Side-chain replacements in a nanobody against a Bacteroidota thioredoxin-like protein

A loop tryptophan, immediately ahead of a Cys-Lys-Pro-Cys motif, was the landmark of the binding site on this target, a thiol-disulfide isomerase or thioredoxin from Bacteroidota. All structures and effects on binding were computed, not measured.

Target sequence: MKNLLLTSLFLAFWSCNAQESESYVLKSVNYEELKSIIQKDDGKLYVVNFWATWCKPCIEELPHFMEVNELYKSDPNYKMILVSLDNVKAMDTKVKKFIESNHLNVDVYLLDDNKKMNEWIPATDKSWSGAIPATIFYKNKKKVHFQELQMTQYELEDIINENL

Starting nanobody: EVQLVESGGGLVQAGGSLRLSCAASGFTIKDPMVDWYRQAPGKQRVVVASIPNEYLISYSNSVKGRFTISRDNAKNTVYLQMNSLKPEDTAVYYCAAYYDDLDDSDDYDYWGQGTQVTVSS

Structure prediction before any mutation:
Amino acid sequence: MKNLLLTSLFLAFWSCNAQESESYVLKSVNYEELKSIIQKDDGKLYVVNFWATWCKPCIEELPHFMEVNELYKSDPNYKMILVSLDNVKAMDTKVKKFIESNHLNVDVYLLDDNKKMNEWIPATDKSWSGAIPATIFYKNKKKVHFQELQMTQYELEDIINENL
Amino acid sequence: EVQLVESGGGLVQAGGSLRLSCAASGFTIKDPMVDWYRQAPGKQRVVVASIPNEYLISYSNSVKGRFTISRDNAKNTVYLQMNSLKPEDTAVYYCAAYYDDLDDSDDYDYWGQGTQVTVSS
């Protein structure tokens, strides 16, 4: 009996690993690296959401972002990116567990540049207080919208449709 | 020994301002993440503002633009400046602190006793 149960656990383990390997990017970056990812002159609209696992209103809005991503993800002129402001020590634990548990099927970068926050927060938007959630929209290296509030699915779709 | 003590609550007319204080003793306030919660009569306790470090902040949509959270490390205190108060802001306000660890625990290490804020028409 005991040997048969161990065999069944092995099969279940393989299935989980296969799904995890295909679903997402998770990588730490500094601000200059982040800029090179989100500020491209390629005709794409980049939807960039700043969040953290400790930010309850961020987590509350993420289902709206995932539903919107399902609507637009096959459009070659659209890209959604989530930027975690968690401590880098939490990347392989809290952040990774959250991505997997909530099926965040988008590229996620952890912005690990705490010593330059007083530079990159205003460089992102002069009106940004550093409060999250915040969402910024880029097209061809230009900011087309910035919002330092939770966003509804309707608000997201409206801004995306206006700028695609 | 280890305590969080809220103060600064009271009665205020709509449109007025209050500044709440959350004073820590027995630990250093800059090390944990600090949240302000509120609980209106008959409602669940909800987060209104968070300050995990010197630069990052989070606000609920209901208070964004009206409330400002801040930290004064020299006084070992976190503040909630509440402007443009509305009757809907009437609640008991609590501060809570917890250390961001590797586990997915939502447990707060310390809670204050609460301070009443009442906003009249």

Numbering ran sequentially along each chain, without an antibody scheme. Each step was made on the template, meaning the best design up to that point. Residues belong to the binder unless marked as the target's.

At the start, Met33 in CDR1 and Pro52 and Leu56 in CDR2 gathered around that tryptophan, target Trp54. CDR2 also ran alongside target Ala131 and Ile132, while the acidic CDR3 lay near target Lys94.

Step 1. Replacement set S58G, Y98Q; predicted standing: below the template. Ser58 in CDR2 had hydrogen-bonded to the backbone of target Ile132, whereas Tyr98 in CDR3 had only grazed target Trp54. The variant could not be placed reliably on the target. Glycine removed the bonding hydroxyl and may have loosened the backbone, though its effect was not separated from that of Y98Q.

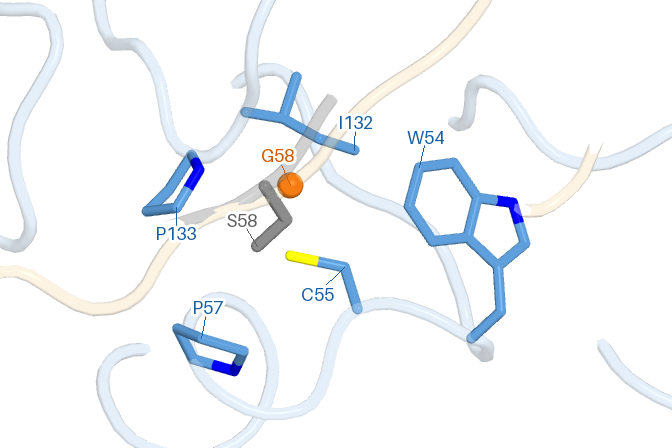
S58G near target Trp54, Cys55 and Ile132, with the old side chain in gray, the new residue in orange and target residues in blue. These views use one predicted model apiece and draw its polar contacts as dashes; the discussion ignores those that don't recur across predictions.

Step 2. The binder carrying M33W and Y98M was predicted to roughly match the template in binding. Trp33 lay against target Trp54 as methionine had, and Met98 made no lasting contact. Ser58 gained packing on target Trp54, but losses elsewhere included the salt bridge from Asp100 to target Lys94. Position 33 appeared to have room for a large ring, but the pair was not kept.

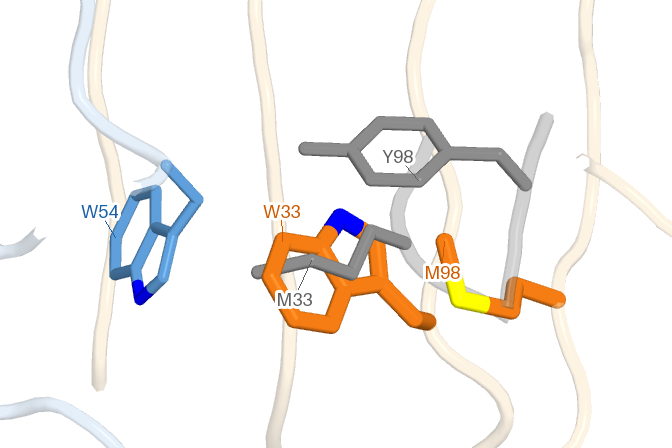
M33W and Y98M with target Trp54.

Step 3. The Y55H, D100S form was predicted to grip the target less tightly than the template. Tyr55 in CDR2 had rested on target Met117. Asp100 in CDR3 had paired with target Lys94 while sitting near the like charge of target Asp86, so serine removed an attraction along with a repulsion. No dependable binding geometry emerged to show which replacement mattered.

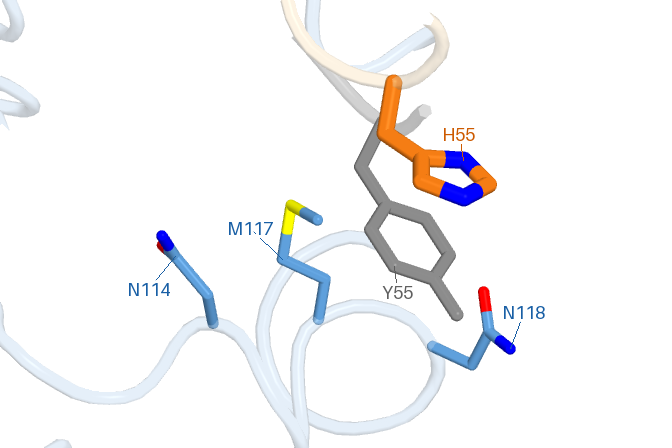
Y55H beside target Asn114, Met117 and Asn118.

Step 4. Replacement set Y55N, D104E; predicted standing: below the template. Asparagine offered target Met117 less nonpolar surface than tyrosine, and glutamate lengthened a CDR3 side chain that had leaned on target Lys97. Either could have been costly, and the modelled complex was too uncertain to decide between them.

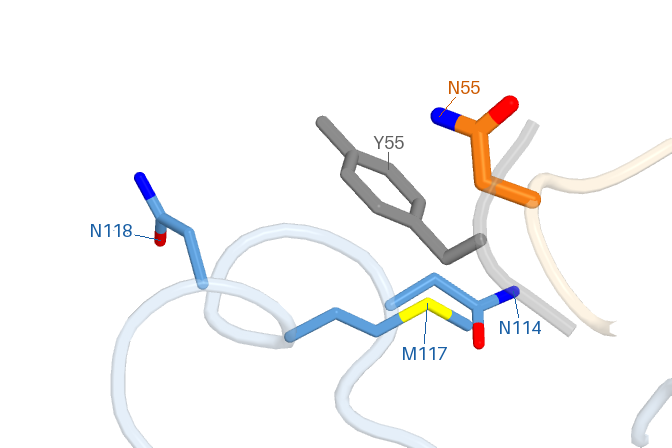
Y55N beside target Asn114, Met117 and Asn118.

Step 5. The binder carrying M33L and I57K far outperformed the template in predicted binding. Leu33 kept the packing on target Trp54. In CDR2, Ile57 had rested on target Ala131 and made a backbone-to-backbone hydrogen bond with target Ile132. Lys57 retained both, extended the backbone pairing to target Gly130 and hydrogen-bonded to the backbone of target Ser129. Elsewhere, Ser50 and Ser58 settled against target Trp54 and Cys55 respectively, Tyr98 bonded to target Lys94, and Asn61 released target Gln150. Fuller pairing along the target loop was a plausible source of the gain, although neither replacement was tested alone. This variant became the template.

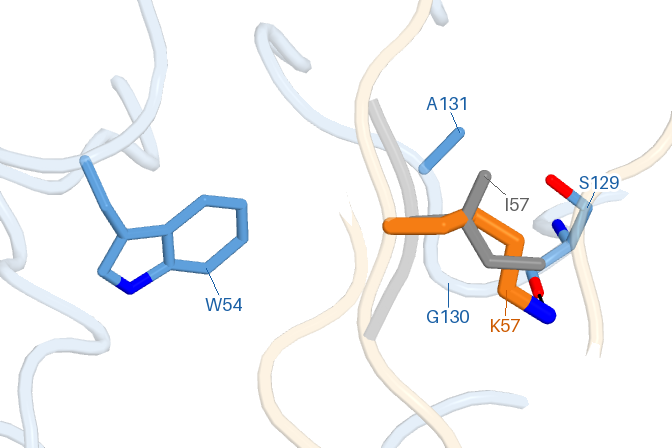
I57K with target Trp54, Ser129, Gly130 and Ala131.

Step 6. The Y55S, Y59L form was expected to grip about as tightly as the template. Tyr55 had covered target Met117 and Asn118, of which serine reached only the methionine. Leu59 in CDR2 gave up the tyrosine's packing on target Ala131 and merely brushed target Pro57 and Ile132. Neither aromatic ring seemed essential in this background, and the template was unchanged.

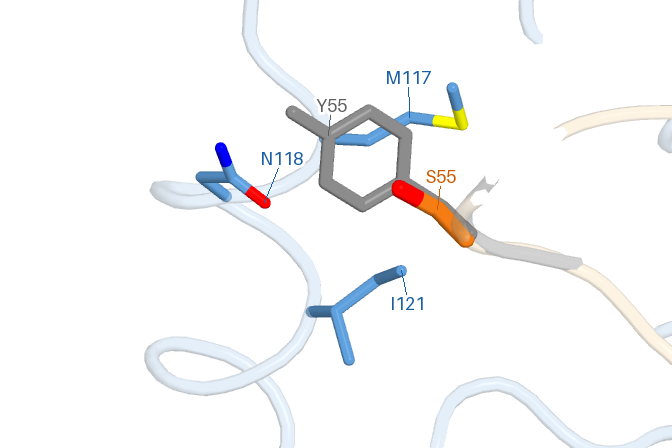
Y55S beside target Met117, Asn118 and Ile121.

Step 7. Replacement set S58R, Y98L; predicted standing: far below the template. Ser58 had fitted against target Cys55 while bonding to the backbone of target Ile132, and Tyr98 had bonded to target Lys94. No trustworthy placement was obtained. Arginine was probably too large for the serine's niche, though leucine's inability to keep the tyrosine's hydrogen bond may have contributed.

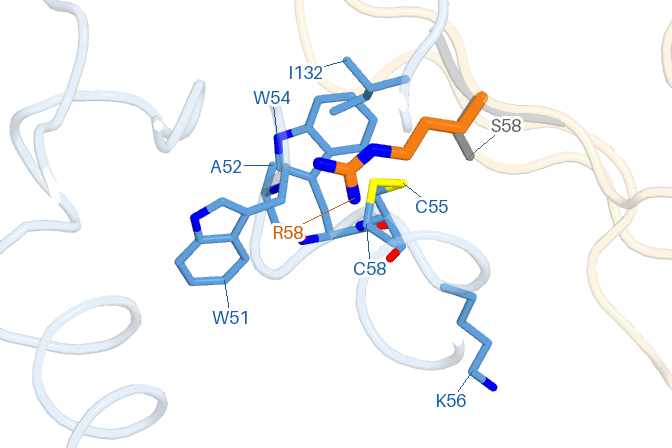
S58R laid onto the earlier design's pose, among target Trp54, Cys55, Lys56 and Ile132.

Step 8. The binder carrying Y55D and S58L fell far short of the template in predicted binding. Its position on the target was unresolved. Aspartate brought a charge to where Tyr55 had covered target Met117 and Asn118, and leucine put branched bulk in place of the hydroxyl that had bonded to target Ile132. Crowding at position 58 again fitted the result, without being isolated.

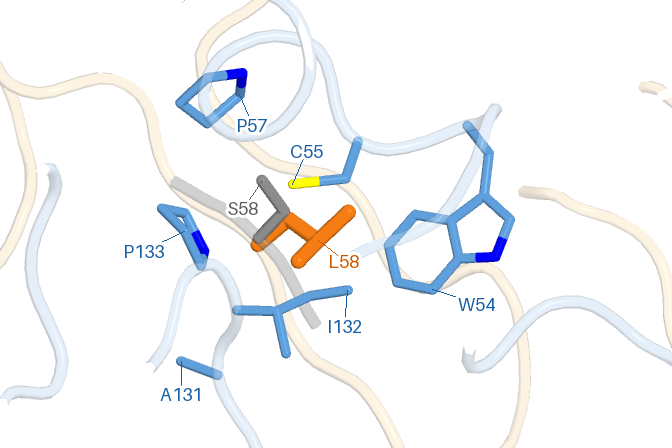
S58L laid onto the earlier design's pose, among target Trp54, Cys55, Pro57 and Ile132.

Step 9. The L56Q, L102T form was predicted to grip far less tightly than the template. Leu56 had nestled among target Trp54, Leu85 and Met117. Gln56 still touched the tryptophan and methionine but exchanged packing on target Leu85 for a hydrogen bond to its backbone, and Lys57 lost its bonds to target Ser129 and Gly130. In CDR3, Leu102 had only skimmed the target and Thr102 held no contact. A polar amide in a hydrophobic patch was therefore the likelier cause.

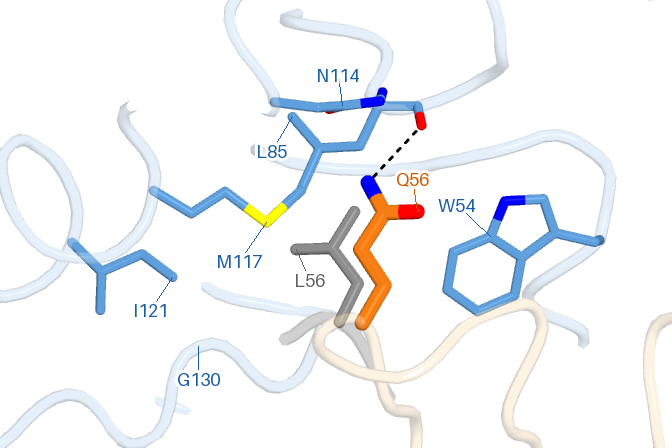
L56Q among target Trp54, Leu85, Met117 and Gly130.

Step 10. Replacement set D101Y, D109R; predicted standing: above the template. Asp101 had grazed target Ala90, whereas Tyr101 hydrogen-bonded through its backbone to target Lys94, which lost its bond to Tyr98. Lys57 gained packing on target Gly130. Position 109 had no stable contact before or after. The contacts explained little here, although reducing the negative charge of CDR3 may have helped. Both replacements were carried forward into the template.

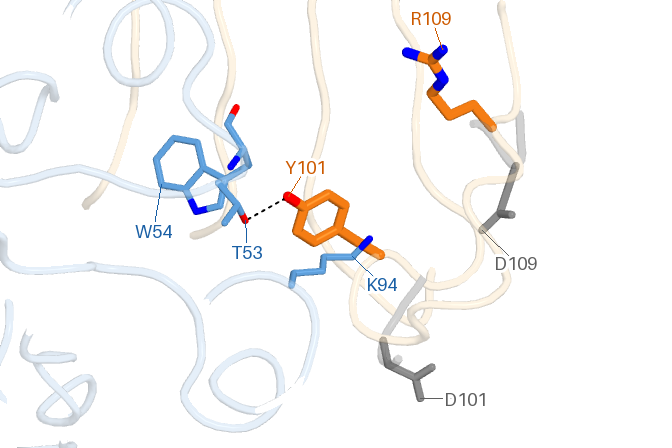
D101Y and D109R with target Thr53, Trp54 and Lys94, the old binder laid onto the new pose.

Step 11. The binder carrying N53D and Y59P was predicted to underperform the template by a wide margin. In CDR2, Asn53 had lain against target Met117 and Tyr59 against target Ala131. The variant had no reliable docked arrangement. A new charge beside the methionine and proline's constraint on the backbone were both possible causes, which this step could not distinguish.

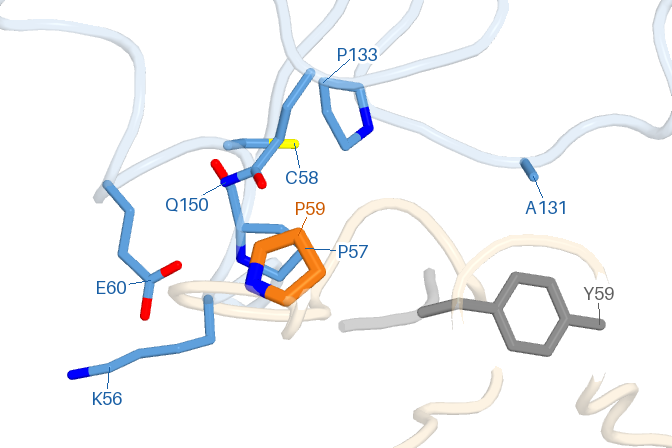
Y59P laid onto the earlier design's pose, near target Pro57, Ala131 and Pro133.

Step 12. The Y59P, D107K form was modelled as gripping about as tightly as the template, and was not kept. Pro59 made only glancing contact with target Pro57 and Ala131, and position 107 in CDR3 had no steady partner with either side chain. Since proline was tolerated here, N53D became the stronger suspect in step 11.

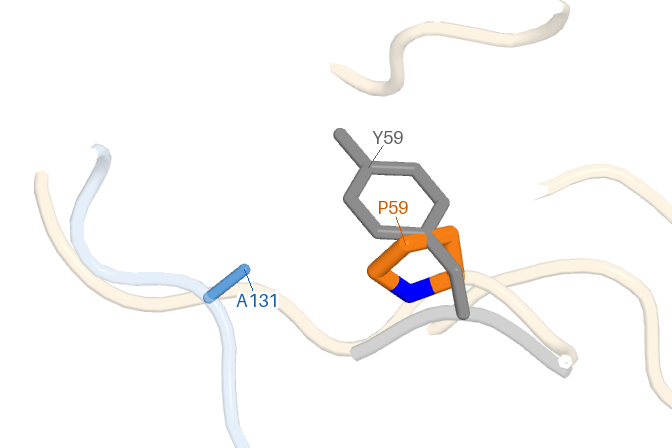
Y59P beside target Ala131.

Step 13. Replacement set N53E, L56Q; predicted standing: below the template. Both positions left target Met117, with Glu53 bonding to target Asn87 and Gln56 to target Asn114. Gln56 still touched target Trp54 and Leu85, but Tyr55 lost its packing on the target helix and Lys57 its bond to target Ser129. As in step 9, new polar contacts apparently failed to make up for disturbed hydrophobic packing.

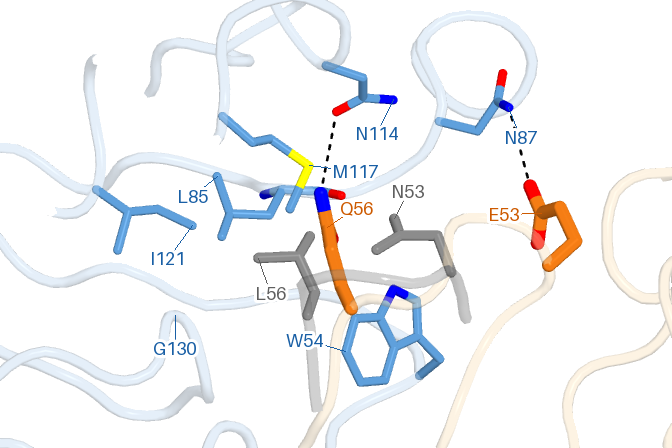
L56Q and N53E among target Trp54, Leu85, Asn87, Asn114 and Met117.

Step 14. The binder carrying L33Y and S58F greatly underperformed the template in computed binding. Tyr33 stayed on target Trp54 and added a hydrogen bond to its backbone. Ser58 had sat against target Cys55 and Ile132, whereas Phe58 left the isoleucine and spread over target Trp54 through Pro57. Lys57 also lost its packing on target Gly130. The bulky ring at 58 may have strained the fit of CDR2 to that loop, though a cost from Tyr33 was not excluded.

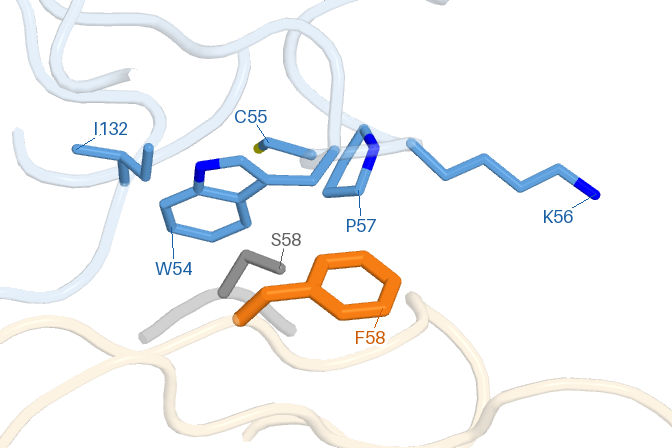
S58F with target Trp54, Cys55, Lys56, Pro57 and Ile132.

Step 15. The L33F, Y55N form was predicted to hold the target less tightly than the template. Phe33 still packed on target Trp54, while Asn55 kept contact with target Met117 but not Asn118. Lys57 and Ser58 lost packing on target Gly130 and Ile132 respectively, although the serine gained a bond to the latter's backbone. Serine at 55 had shed the same helix contact without apparent cost in step 6, so that loss alone was an unlikely explanation.

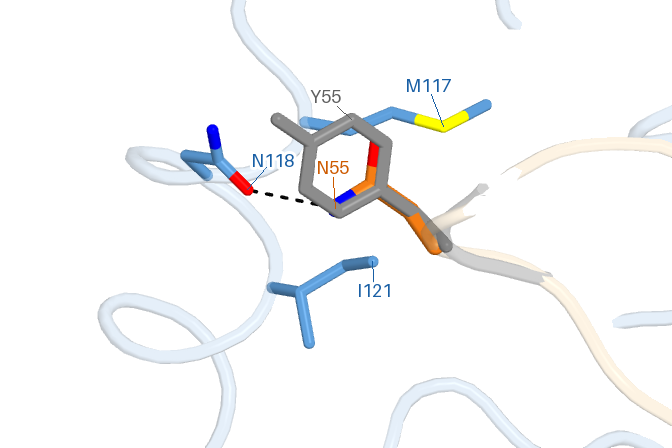
Y55N beside target Met117, Asn118 and Ile121.

Step 16. Replacement set K57E, Y59D; predicted standing: far below the template. Lys57 had engaged the target loop from Ser129 to Ile132, with Tyr59 resting on target Ala131. No credible complex emerged. Unlike lysine, a glutamate side chain cannot donate a hydrogen bond to a backbone carbonyl, and two new acids may have been unwelcome near target Glu60. Their separate effects were unknown.

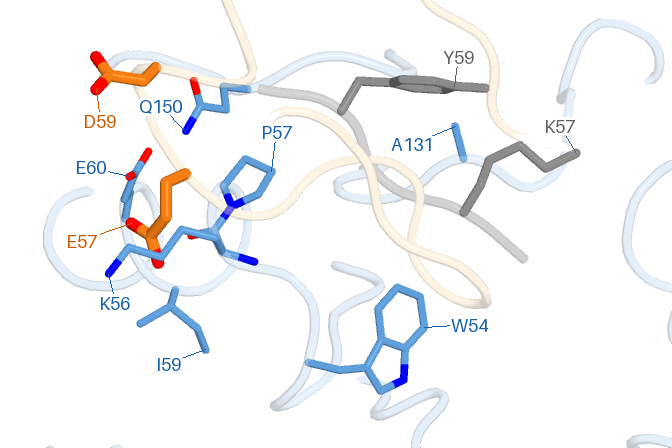
K57E and Y59D laid onto the earlier design's pose, near target Trp54, Glu60, Ala131 and Gln150.

Step 17. The binder carrying D103L and D107L roughly matched the template in predicted binding. Asp103 had lightly touched target Lys94, Asp107 had no steady partner, and neither leucine found one. These CDR3 positions seemed peripheral, and the template was retained.

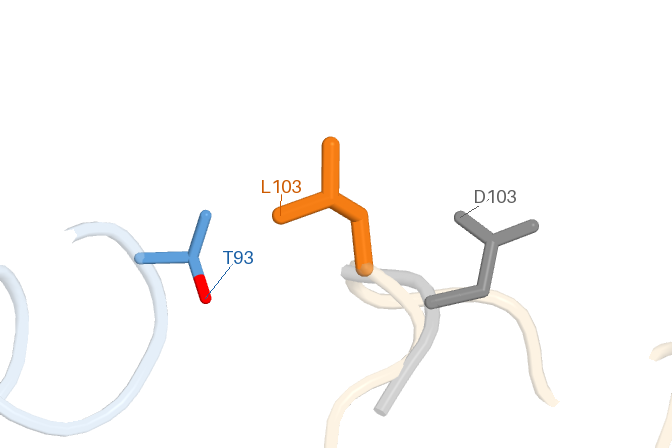
D103L near target Thr93.

The best design overall came from step 10. It carried M33L, I57K, D101Y and D109R, ranked far above the start in predicted binding, and had a confidently modelled interface.

Final nanobody: EVQLVESGGGLVQAGGSLRLSCAASGFTIKDPLVDWYRQAPGKQRVVVASIPNEYLKSYSNSVKGRFTISRDNAKNTVYLQMNSLKPEDTAVYYCAAYYDYLDDSDDYRYWGQGTQVTVSS

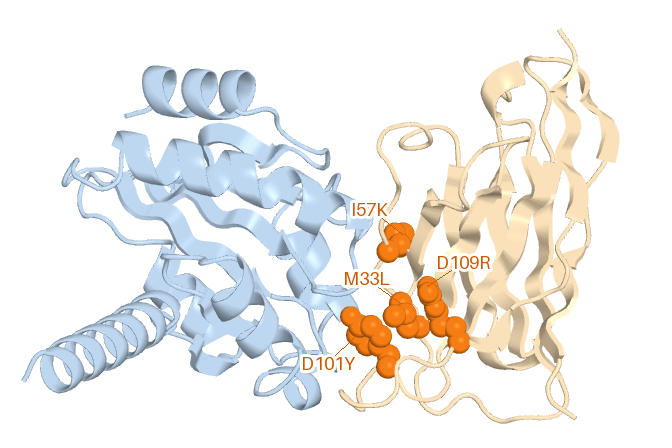
The whole final complex, with the target in pale blue, the binder in pale orange and the side chains that differ from the start as orange spheres.

The predictions favored an interface carried mainly by CDR2. They preferred hydrophobic Leu56 among target Trp54, Leu85 and Met117, hydrogen-bonding Lys57 along target Ser129 to Ile132, and small Ser58 against target Cys55 and Ile132. Leu33 on target Trp54, neutral Asn53 on target Met117 and a less acidic CDR3 completed the preferred design. Framework Lys64 formed a salt bridge with target Glu148 but was never varied.

Positions 59, 103 and 107 tolerated some change. Position 55 accepted serine, but histidine, asparagine and aspartate there appeared only in losing pairs. With the caution that every replacement had a partner, the predictions argued against glycine or bulk at 58, glutamine at 56, and acids at 53 or 57.